# Variants of an antibody Fv against the sulfur carrier protein ThiS

The target is the sulfur carrier protein ThiS from Flavobacteriaceae.

Target sequence: MIKIQVNDSFLEIRENTNIIQVLEQLKSPIDGVAIAINNTIIPRNLWDKMKFTNNDNVLIIQATQGG

Starting Fv, with heavy chain (HC) and light chain (LC) each numbered sequentially: VH: EVQLVESGGGLVQPGGSLRLSCAASGFLFNFYDMNWVRQAPGKGLEWVGEIKPKVEGSTTHYAESVKGRFTISRDDSKNSLYLQMNSLKTEDTAVYYCARAPKKNVSYDIIIHIEDPWGQGTTVTVSS VL: DIVMTQTPLSLSVTPGQPASISCKSSQSLLNSYGYTYLNWVLQKPGQSPQRLIYEVSRRSSGVPDRFSGSGSGTDFTLKISRVEAEDVGVYYCMQSLRLLTFGQGTKLEIK

Modelled complex:
Amino acid sequence: MIKIQVNDSFLEIRENTNIIQVLEQLKSPIDGVAIAINNTIIPRNLWDKMKFTNNDNVLIIQATQGG
Amino acid sequence: EVQLVESGGGLVQPGGSLRLSCAASGFLFNFYDMNWVRQAPGKGLEWVGEIKPKVEGSTTHYAESVKGRFTISRDDSKNSLYLQMNSLKTEDTAVYYCARAPKKNVSYDIIIHIEDPWGQGTTVTVSS
Amino acid sequence: DIVMTQTPLSLSVTPGQPASISCKSSQSLLNSYGYTYLNWVLQKPGQSPQRLIYEVSRRSSGVPDRFSGSGSGTDFTLKISRVEAEDVGVYYCMQSLRLLTFGQGTKLEIK
């Protein structure tokens, strides 16, 4: 297992865990959020494919609602 | 840093109403179940109720002793939790805390390690 | 609802000596994934409650290793290997499997 930080939470995850699985475990909305790993925004089409590296700093960012 | 700050406590007569607030910061408030817990003078901790995140329908649950009299709500845009207390009784006298619910670990592949802070509390006194 | 029963309700301990607190739940706190939703909470005099231990035996950040939790299913124990003056307060077990339920609390005092 590897260790990652997701906002204020510390997680231990299997190396093959993807972003979608992390969001589901944390009960995060899938819509209206952006994901940054080590200050790099990850496009939504990569969320089910991209794998984490040990000590990754992950930020879940809520999009502003607007007109 | 994760912080919870309760406010709105005070002295109120039996049958009266009071609204408590909890200001949250340092975490994604809308991702968490939130709880109210109270402690009567010289007594132990008593769960009052919970409210689920919006993705779970903001569903509420209450202890039997407060059901029908207390209403929990949340405003995710203000990172705020509320407790509306109506028809207050002397046995409702307590320090009221807001608390973020522990995340449940329901996967073999993902283990969540969270510090679950409590606020400092706000005192409600129900007396003639 | 899940009832939590603590024993003893009061402890008076000489500094440097061990202490042990028992907690029993009315239902198993184990879920289908093998996680057990048992927590220990300390309320020091004049302070808000703070979680010491989660998932039976995992210490929260900053909690000294003289605190250890054990148990399974319905029977749980908190141990302090060497009690220090700063350990005074009221200790609660708390289940978080279904809603939140607290034990009655155990008051720890120094002799």

Every structure and binding effect described here is computed rather than measured.

## 1. HC Phe31Arg

With HC Phe31Arg, predicted binding is far weaker than for the starting design. HC Phe31, in CDR-H1, rests against the target's loop residues Ser28 and Pro29 and its strand residue Ile60. With arginine there, the Fv cannot be placed reliably on the target. A flexible, charged side chain is probably a poor substitute for an aromatic ring on this largely nonpolar patch. The starting design remains the running best.

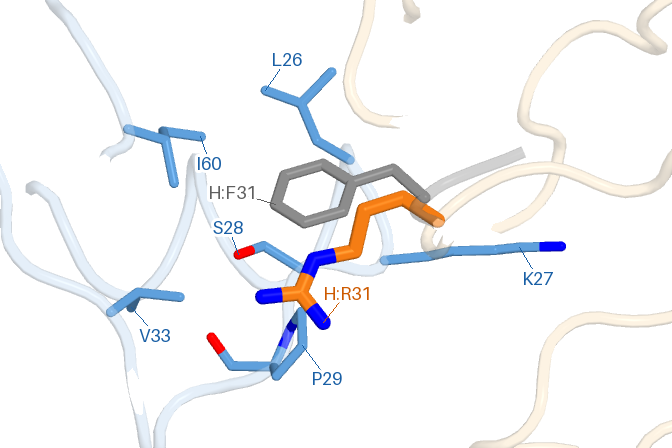
HC Phe31Arg laid onto the earlier design's pose, with the old side chain in gray, the new one in orange, and target Leu26, Lys27, Ser28, Pro29, Val33 and Ile60 in blue. Here and below, any dashes link polar atoms that lie close in one sampled model; the description keeps to bonds found in a majority of the models.

## 2. HC Phe31Trp + HC Ile110Phe

HC Phe31Trp + HC Ile110Phe is strongly disfavored by the calculation. HC Ile110, in CDR-H3, nestles between the target's strand (Leu11, Ile13), loop (Thr17) and helix (Gln21, Val22, Gln25). Both mutations keep hydrophobic character but add bulk, and no convincing complex emerges. Crowding is plausible, though it could arise at either site. Neither mutation is kept.

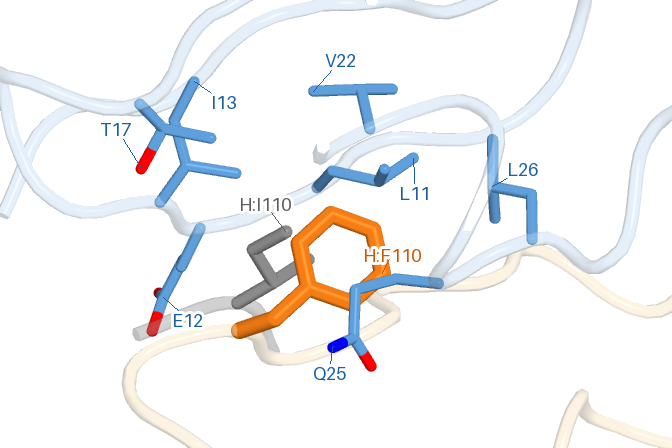
HC Ile110Phe among target Leu11, Ile13, Thr17, Val22 and Gln25.

## 3. HC Ile110Asn + HC Ile112Leu

The modelled interface deteriorates sharply with HC Ile110Asn + HC Ile112Leu. In the running best, HC Ile112 lies against target Leu11, Gln25 and Leu26, extending the surface covered by HC Ile110. The variant has no dependable binding geometry and is dropped. Placing a polar amide among nonpolar target side chains looks more disruptive than exchanging isoleucine for its isomer, but this pair does not separate the effects.

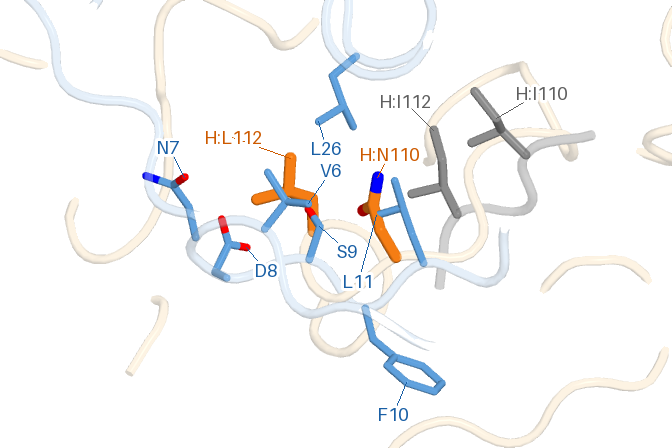
HC Ile110Asn + HC Ile112Leu superimposed on the earlier design's pose, with target Val6 through Leu11 and Leu26.

## 4. HC Phe31Val + HC Ile110Asn

HC Phe31Val + HC Ile110Asn is far inferior by the score, and its placement on the target is uncertain. Valine may be too short to cover target Pro29 and Ile60 as phenylalanine does, while asparagine offers little hydrophobic surface to target Leu11 and Ile13. Either could account for the loss, and the starting design stands.

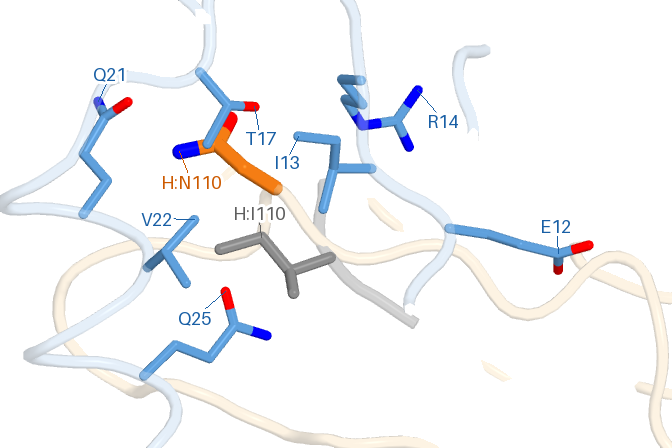
HC Ile110Asn beside target Ile13, Arg14, Thr17, Gln21, Val22 and Gln25.

## 5. HC Tyr108Pro

HC Tyr108Pro is predicted to boost binding. The tyrosine, in CDR-H3, only grazes target Met1, and the proline makes similarly faint contact with target Met1 and Arg14, so direct contacts explain little.

Proline restricts backbone motion, however, and here it immediately precedes the segment in which HC Asp109, Ile111 and His113 form backbone hydrogen bonds with target Arg14, Glu12 and Phe10. It may help hold that segment in a shape suited to pairing with the target's strand. This variant becomes the running best.

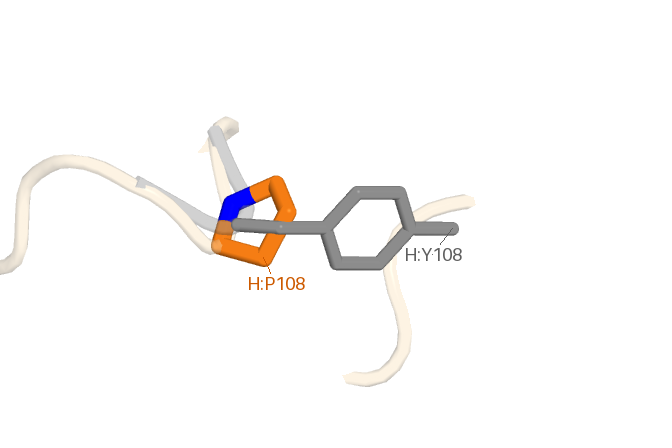
HC Tyr108Pro, with no target residue near enough to be drawn.

## 6. HC Arg100Tyr

Predicted binding is much weaker after HC Arg100Tyr. The arginine, at the base of CDR-H3, forms a salt bridge with target Asp8, whereas the tyrosine variant yields no trustworthy complex. A neutral phenol cannot supply the positive charge that complements aspartate. Because this mutation comes alone, it shows that the position matters, probably through that charge pair. Arginine stays.

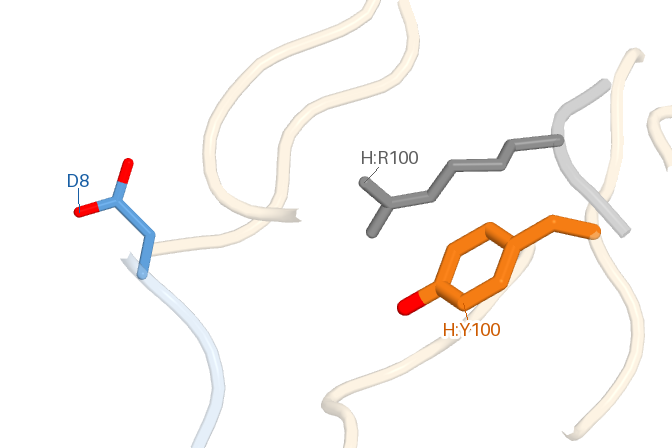
HC Arg100Tyr and target Asp8.

## 7. HC Phe27Asp + HC Ile111Asn

The calculation heavily disfavors HC Phe27Asp + HC Ile111Asn. In the running best, the backbone of HC Phe27 in CDR-H1 hydrogen-bonds to target Gln65, while HC Ile111 touches target Met1 and pairs its backbone with that of target Glu12.

The variant finds no well-defined position on the target. Its new residues could in principle make the same backbone bonds, so losing the hydrophobic side chains may instead unsettle the shape of one or both loops. The pair is discarded without revealing which mutation costs more.

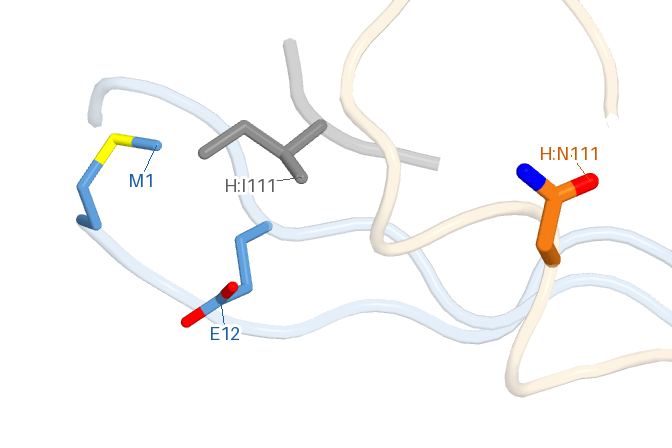
HC Ile111Asn overlaid on the earlier design's pose, near target Met1 and Glu12.

## 8. HC Lys103Leu + HC Ile112Leu

HC Lys103Leu + HC Ile112Leu is predicted to diminish binding greatly. HC Lys103, in CDR-H3, donates a hydrogen bond to the backbone of Leu26 in the target's helix, close to where HC Ile112 sits. A leucine side chain cannot make that bond, which is a plausible cause of the loss. The modelled complex is too uncertain to show new contacts, however, and the lysine mutation is not tested alone. The running best is unchanged.

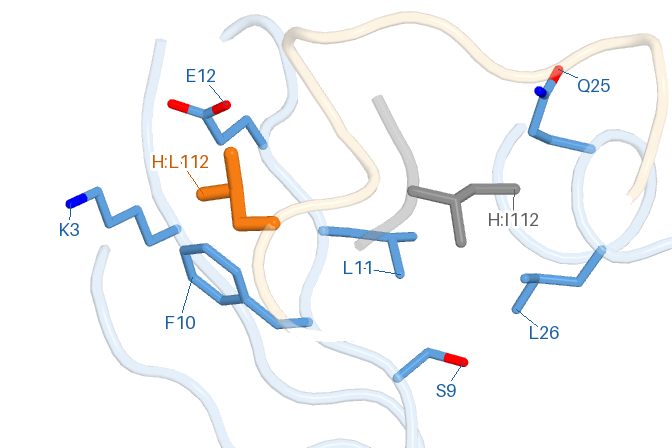
HC Ile112Leu placed on the earlier design's pose, with target Ser9, Phe10, Leu11, Glu12, Gln25 and Leu26.

## 9. HC His113Met

HC His113Met is inferior to the running best by the score. Methionine preserves this CDR-H3 position's backbone pairing with target Phe10 and its packing against target Phe10 and Glu12, but loses histidine's hydrogen bond to Glu12.

Elsewhere, HC Ile112 loses contact with target Leu11, HC Leu28 gains contact with target Asn7, and the backbone of HC Lys104 gains a hydrogen bond to target Gln25. These gains apparently fail to compensate, suggesting that a hydrogen-bond donor suits the spot beside the glutamate. Histidine is retained.

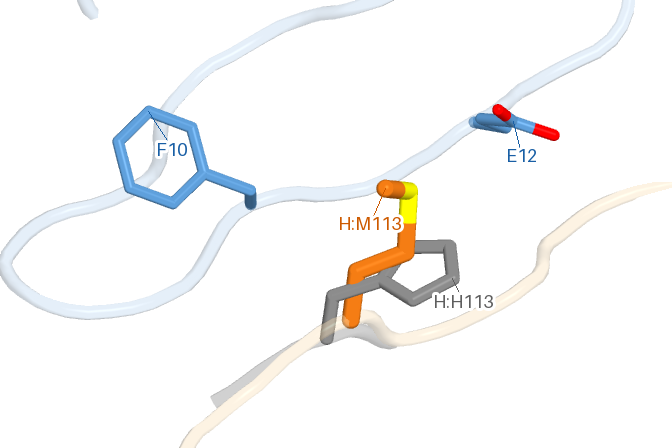
HC His113Met next to target Phe10 and Glu12.

## 10. HC Asp116Met

With HC Asp116Met, predicted binding is far stronger. Neither residue at this position, near the end of CDR-H3, makes lasting contact with the target, so contacts do not explain the gain. Methionine might pack better at the base of the loop, or removing a negative charge might ease the approach to target Asp8 and Glu12, but both ideas are conjecture. The mutation joins HC Tyr108Pro in the running best.

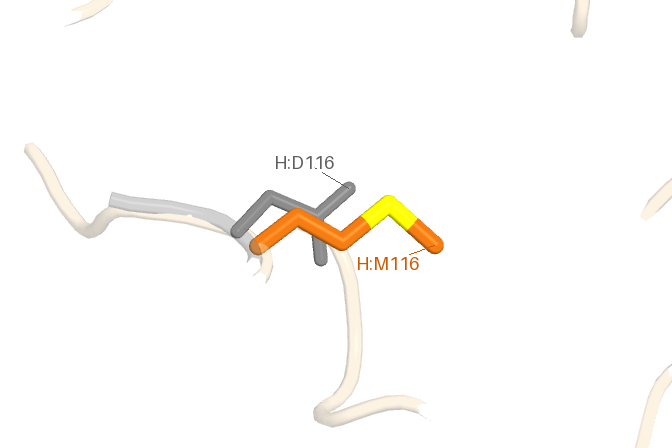
HC Asp116Met, with no target residue within drawing range.

## 11. HC Ile110His

HC Ile110His makes the modelled interface deteriorate severely. Isoleucine's fit between the target's strand and helix gives way to a complex with no reliable arrangement. Histidine is flat and polar, and probably matches target Leu11, Ile13 and Val22 poorly in both shape and chemistry. This single mutation isolates the position's importance and agrees with the losses in the pairs containing phenylalanine or asparagine here. Isoleucine stays.

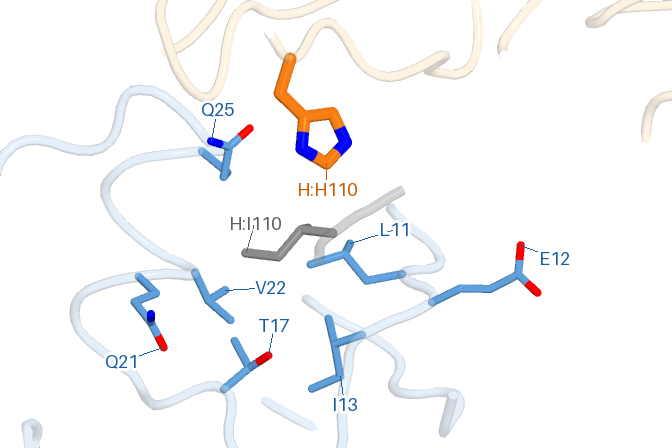
HC Ile110His laid onto the earlier design's pose, among target Leu11, Ile13, Thr17, Gln21, Val22 and Gln25.

## 12. HC Ile111Val

HC Ile111Val leaves predicted binding essentially unchanged. The shorter valine keeps the backbone hydrogen bond with target Glu12 but no longer reaches target Met1. The salt bridge between HC Glu56 in CDR-H2 and target Lys27 also disappears. Neither lost contact seems critical, and valine, being beta-branched like isoleucine, likely supports the same extended backbone. With no advantage, the mutation is not carried forward.

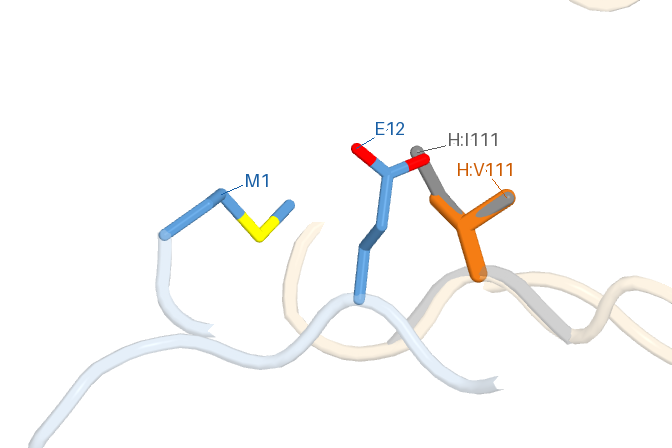
HC Ile111Val with target Met1 and Glu12.

## 13. HC Asp33Thr + HC Pro108Leu

By the score, HC Asp33Thr + HC Pro108Leu is greatly inferior. In the running best, HC Asp33 in CDR-H1 forms a salt bridge with target Lys27, and HC Pro108 lightly brushes target Met1 and Arg14. The variant cannot be positioned with confidence. Threonine removes the charge and leucine releases proline's backbone constraint, so either or both may be responsible. Both mutations are set aside.

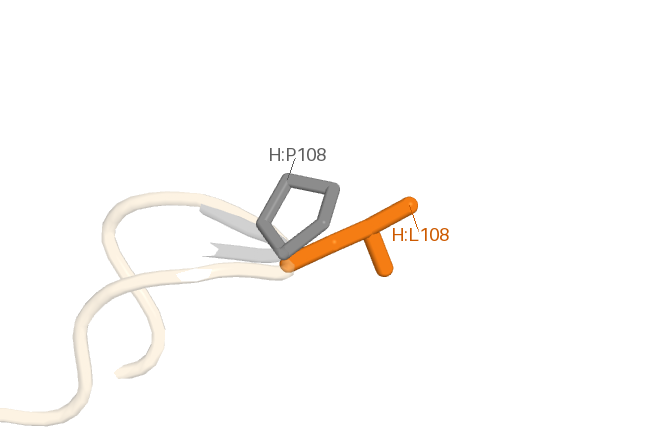
HC Pro108Leu, with no target residue close enough to appear.

## 14. HC Asn105Leu

HC Asn105Leu is disfavored by the calculation. This CDR-H3 position has no persistent contact with the target before or after the mutation, leaving the result unexplained by the interface. Asparagine often suits turns and exposed sites better than leucine does, so an effect on the loop itself is possible. The running best keeps asparagine.

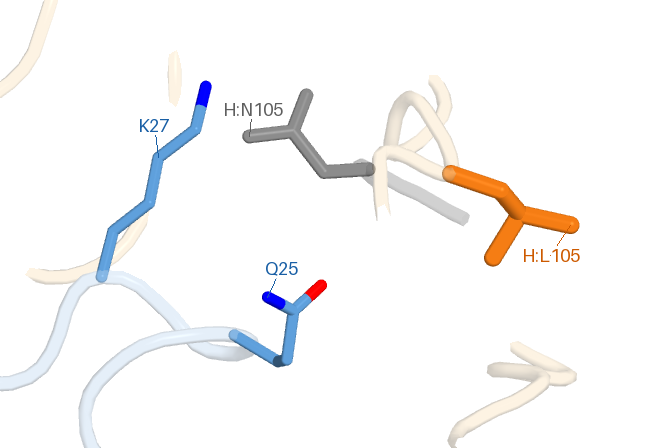
HC Asn105Leu shown with target Gln25 and Lys27.

## 15. HC Ile112Leu + LC Arg58Tyr

HC Ile112Leu + LC Arg58Tyr is predicted to boost binding. HC Leu112 stays against target Leu11 but gives up isoleucine's contacts with target Gln25 and Leu26. In CDR-L2, the salt bridge from LC Arg58 to target Glu12 is replaced by a glancing contact from tyrosine.

These reduced contacts do not account for the gain, and neither mutation can take the credit alone. Leucine is evidently tolerated in this setting, which hints that its partner mutations drove the losses in variants 3 and 8, although those had different backgrounds. Both mutations enter the running best.

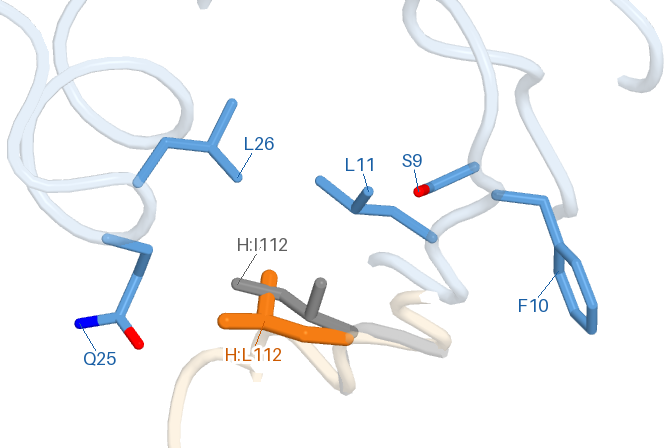
HC Ile112Leu beside target Ser9, Phe10, Leu11, Gln25 and Leu26.

## The best design overall

Variant 15 is the best of the series, with far stronger predicted binding than the start and a confidently modelled interface. It carries HC Tyr108Pro + HC Ile112Leu + HC Asp116Met + LC Arg58Tyr.

Final sequence: VH: EVQLVESGGGLVQPGGSLRLSCAASGFLFNFYDMNWVRQAPGKGLEWVGEIKPKVEGSTTHYAESVKGRFTISRDDSKNSLYLQMNSLKTEDTAVYYCARAPKKNVSPDIILHIEMPWGQGTTVTVSS VL: DIVMTQTPLSLSVTPGQPASISCKSSQSLLNSYGYTYLNWVLQKPGQSPQRLIYEVSYRSSGVPDRFSGSGSGTDFTLKISRVEAEDVGVYYCMQSLRLLTFGQGTKLEIK

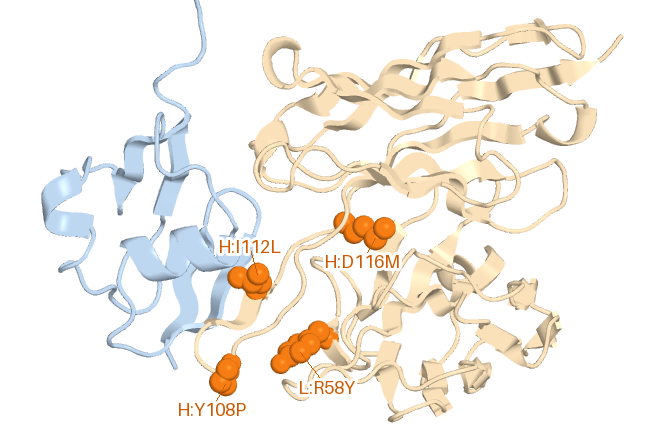
The whole final complex, with the target in pale blue, the binder in pale orange and the side chains that differ from the start as orange spheres.

## What ThiS wants from a binder

The predictions favor an extended CDR-H3 whose backbone, from HC Asp109 to His113, pairs with the target from Arg14 back to Phe10. Along it, they prefer aliphatic isoleucine at HC 110, between the target's strand and helix, and hydrogen-bonding histidine at HC 113, beside target Glu12. HC 111 accepts isoleucine or valine, and either isoleucine or leucine at HC 112 can cover target Leu11. HC Asp109 also forms a salt bridge with target Arg14, though no variant tests it.

Around this core, the calculation favors phenylalanine at HC 31, against target Pro29 and Ile60, and positively charged arginine at HC 100, opposite target Asp8. Keeping HC Lys103 as a donor to the backbone of target Leu26 is supported only by a paired mutation, as is keeping HC Phe27 and Asp33. The light chain's salt bridge to target Glu12 appears dispensable. Positions with little or no target contact also count, with HC Pro108, Asn105 and especially Met116 preferred over the alternatives tried.

The predictions argue against polar or ring-bearing residues at HC 110, arginine at HC 31, and giving up the charge at HC 100 or the side-chain hydrogen bond at HC 113.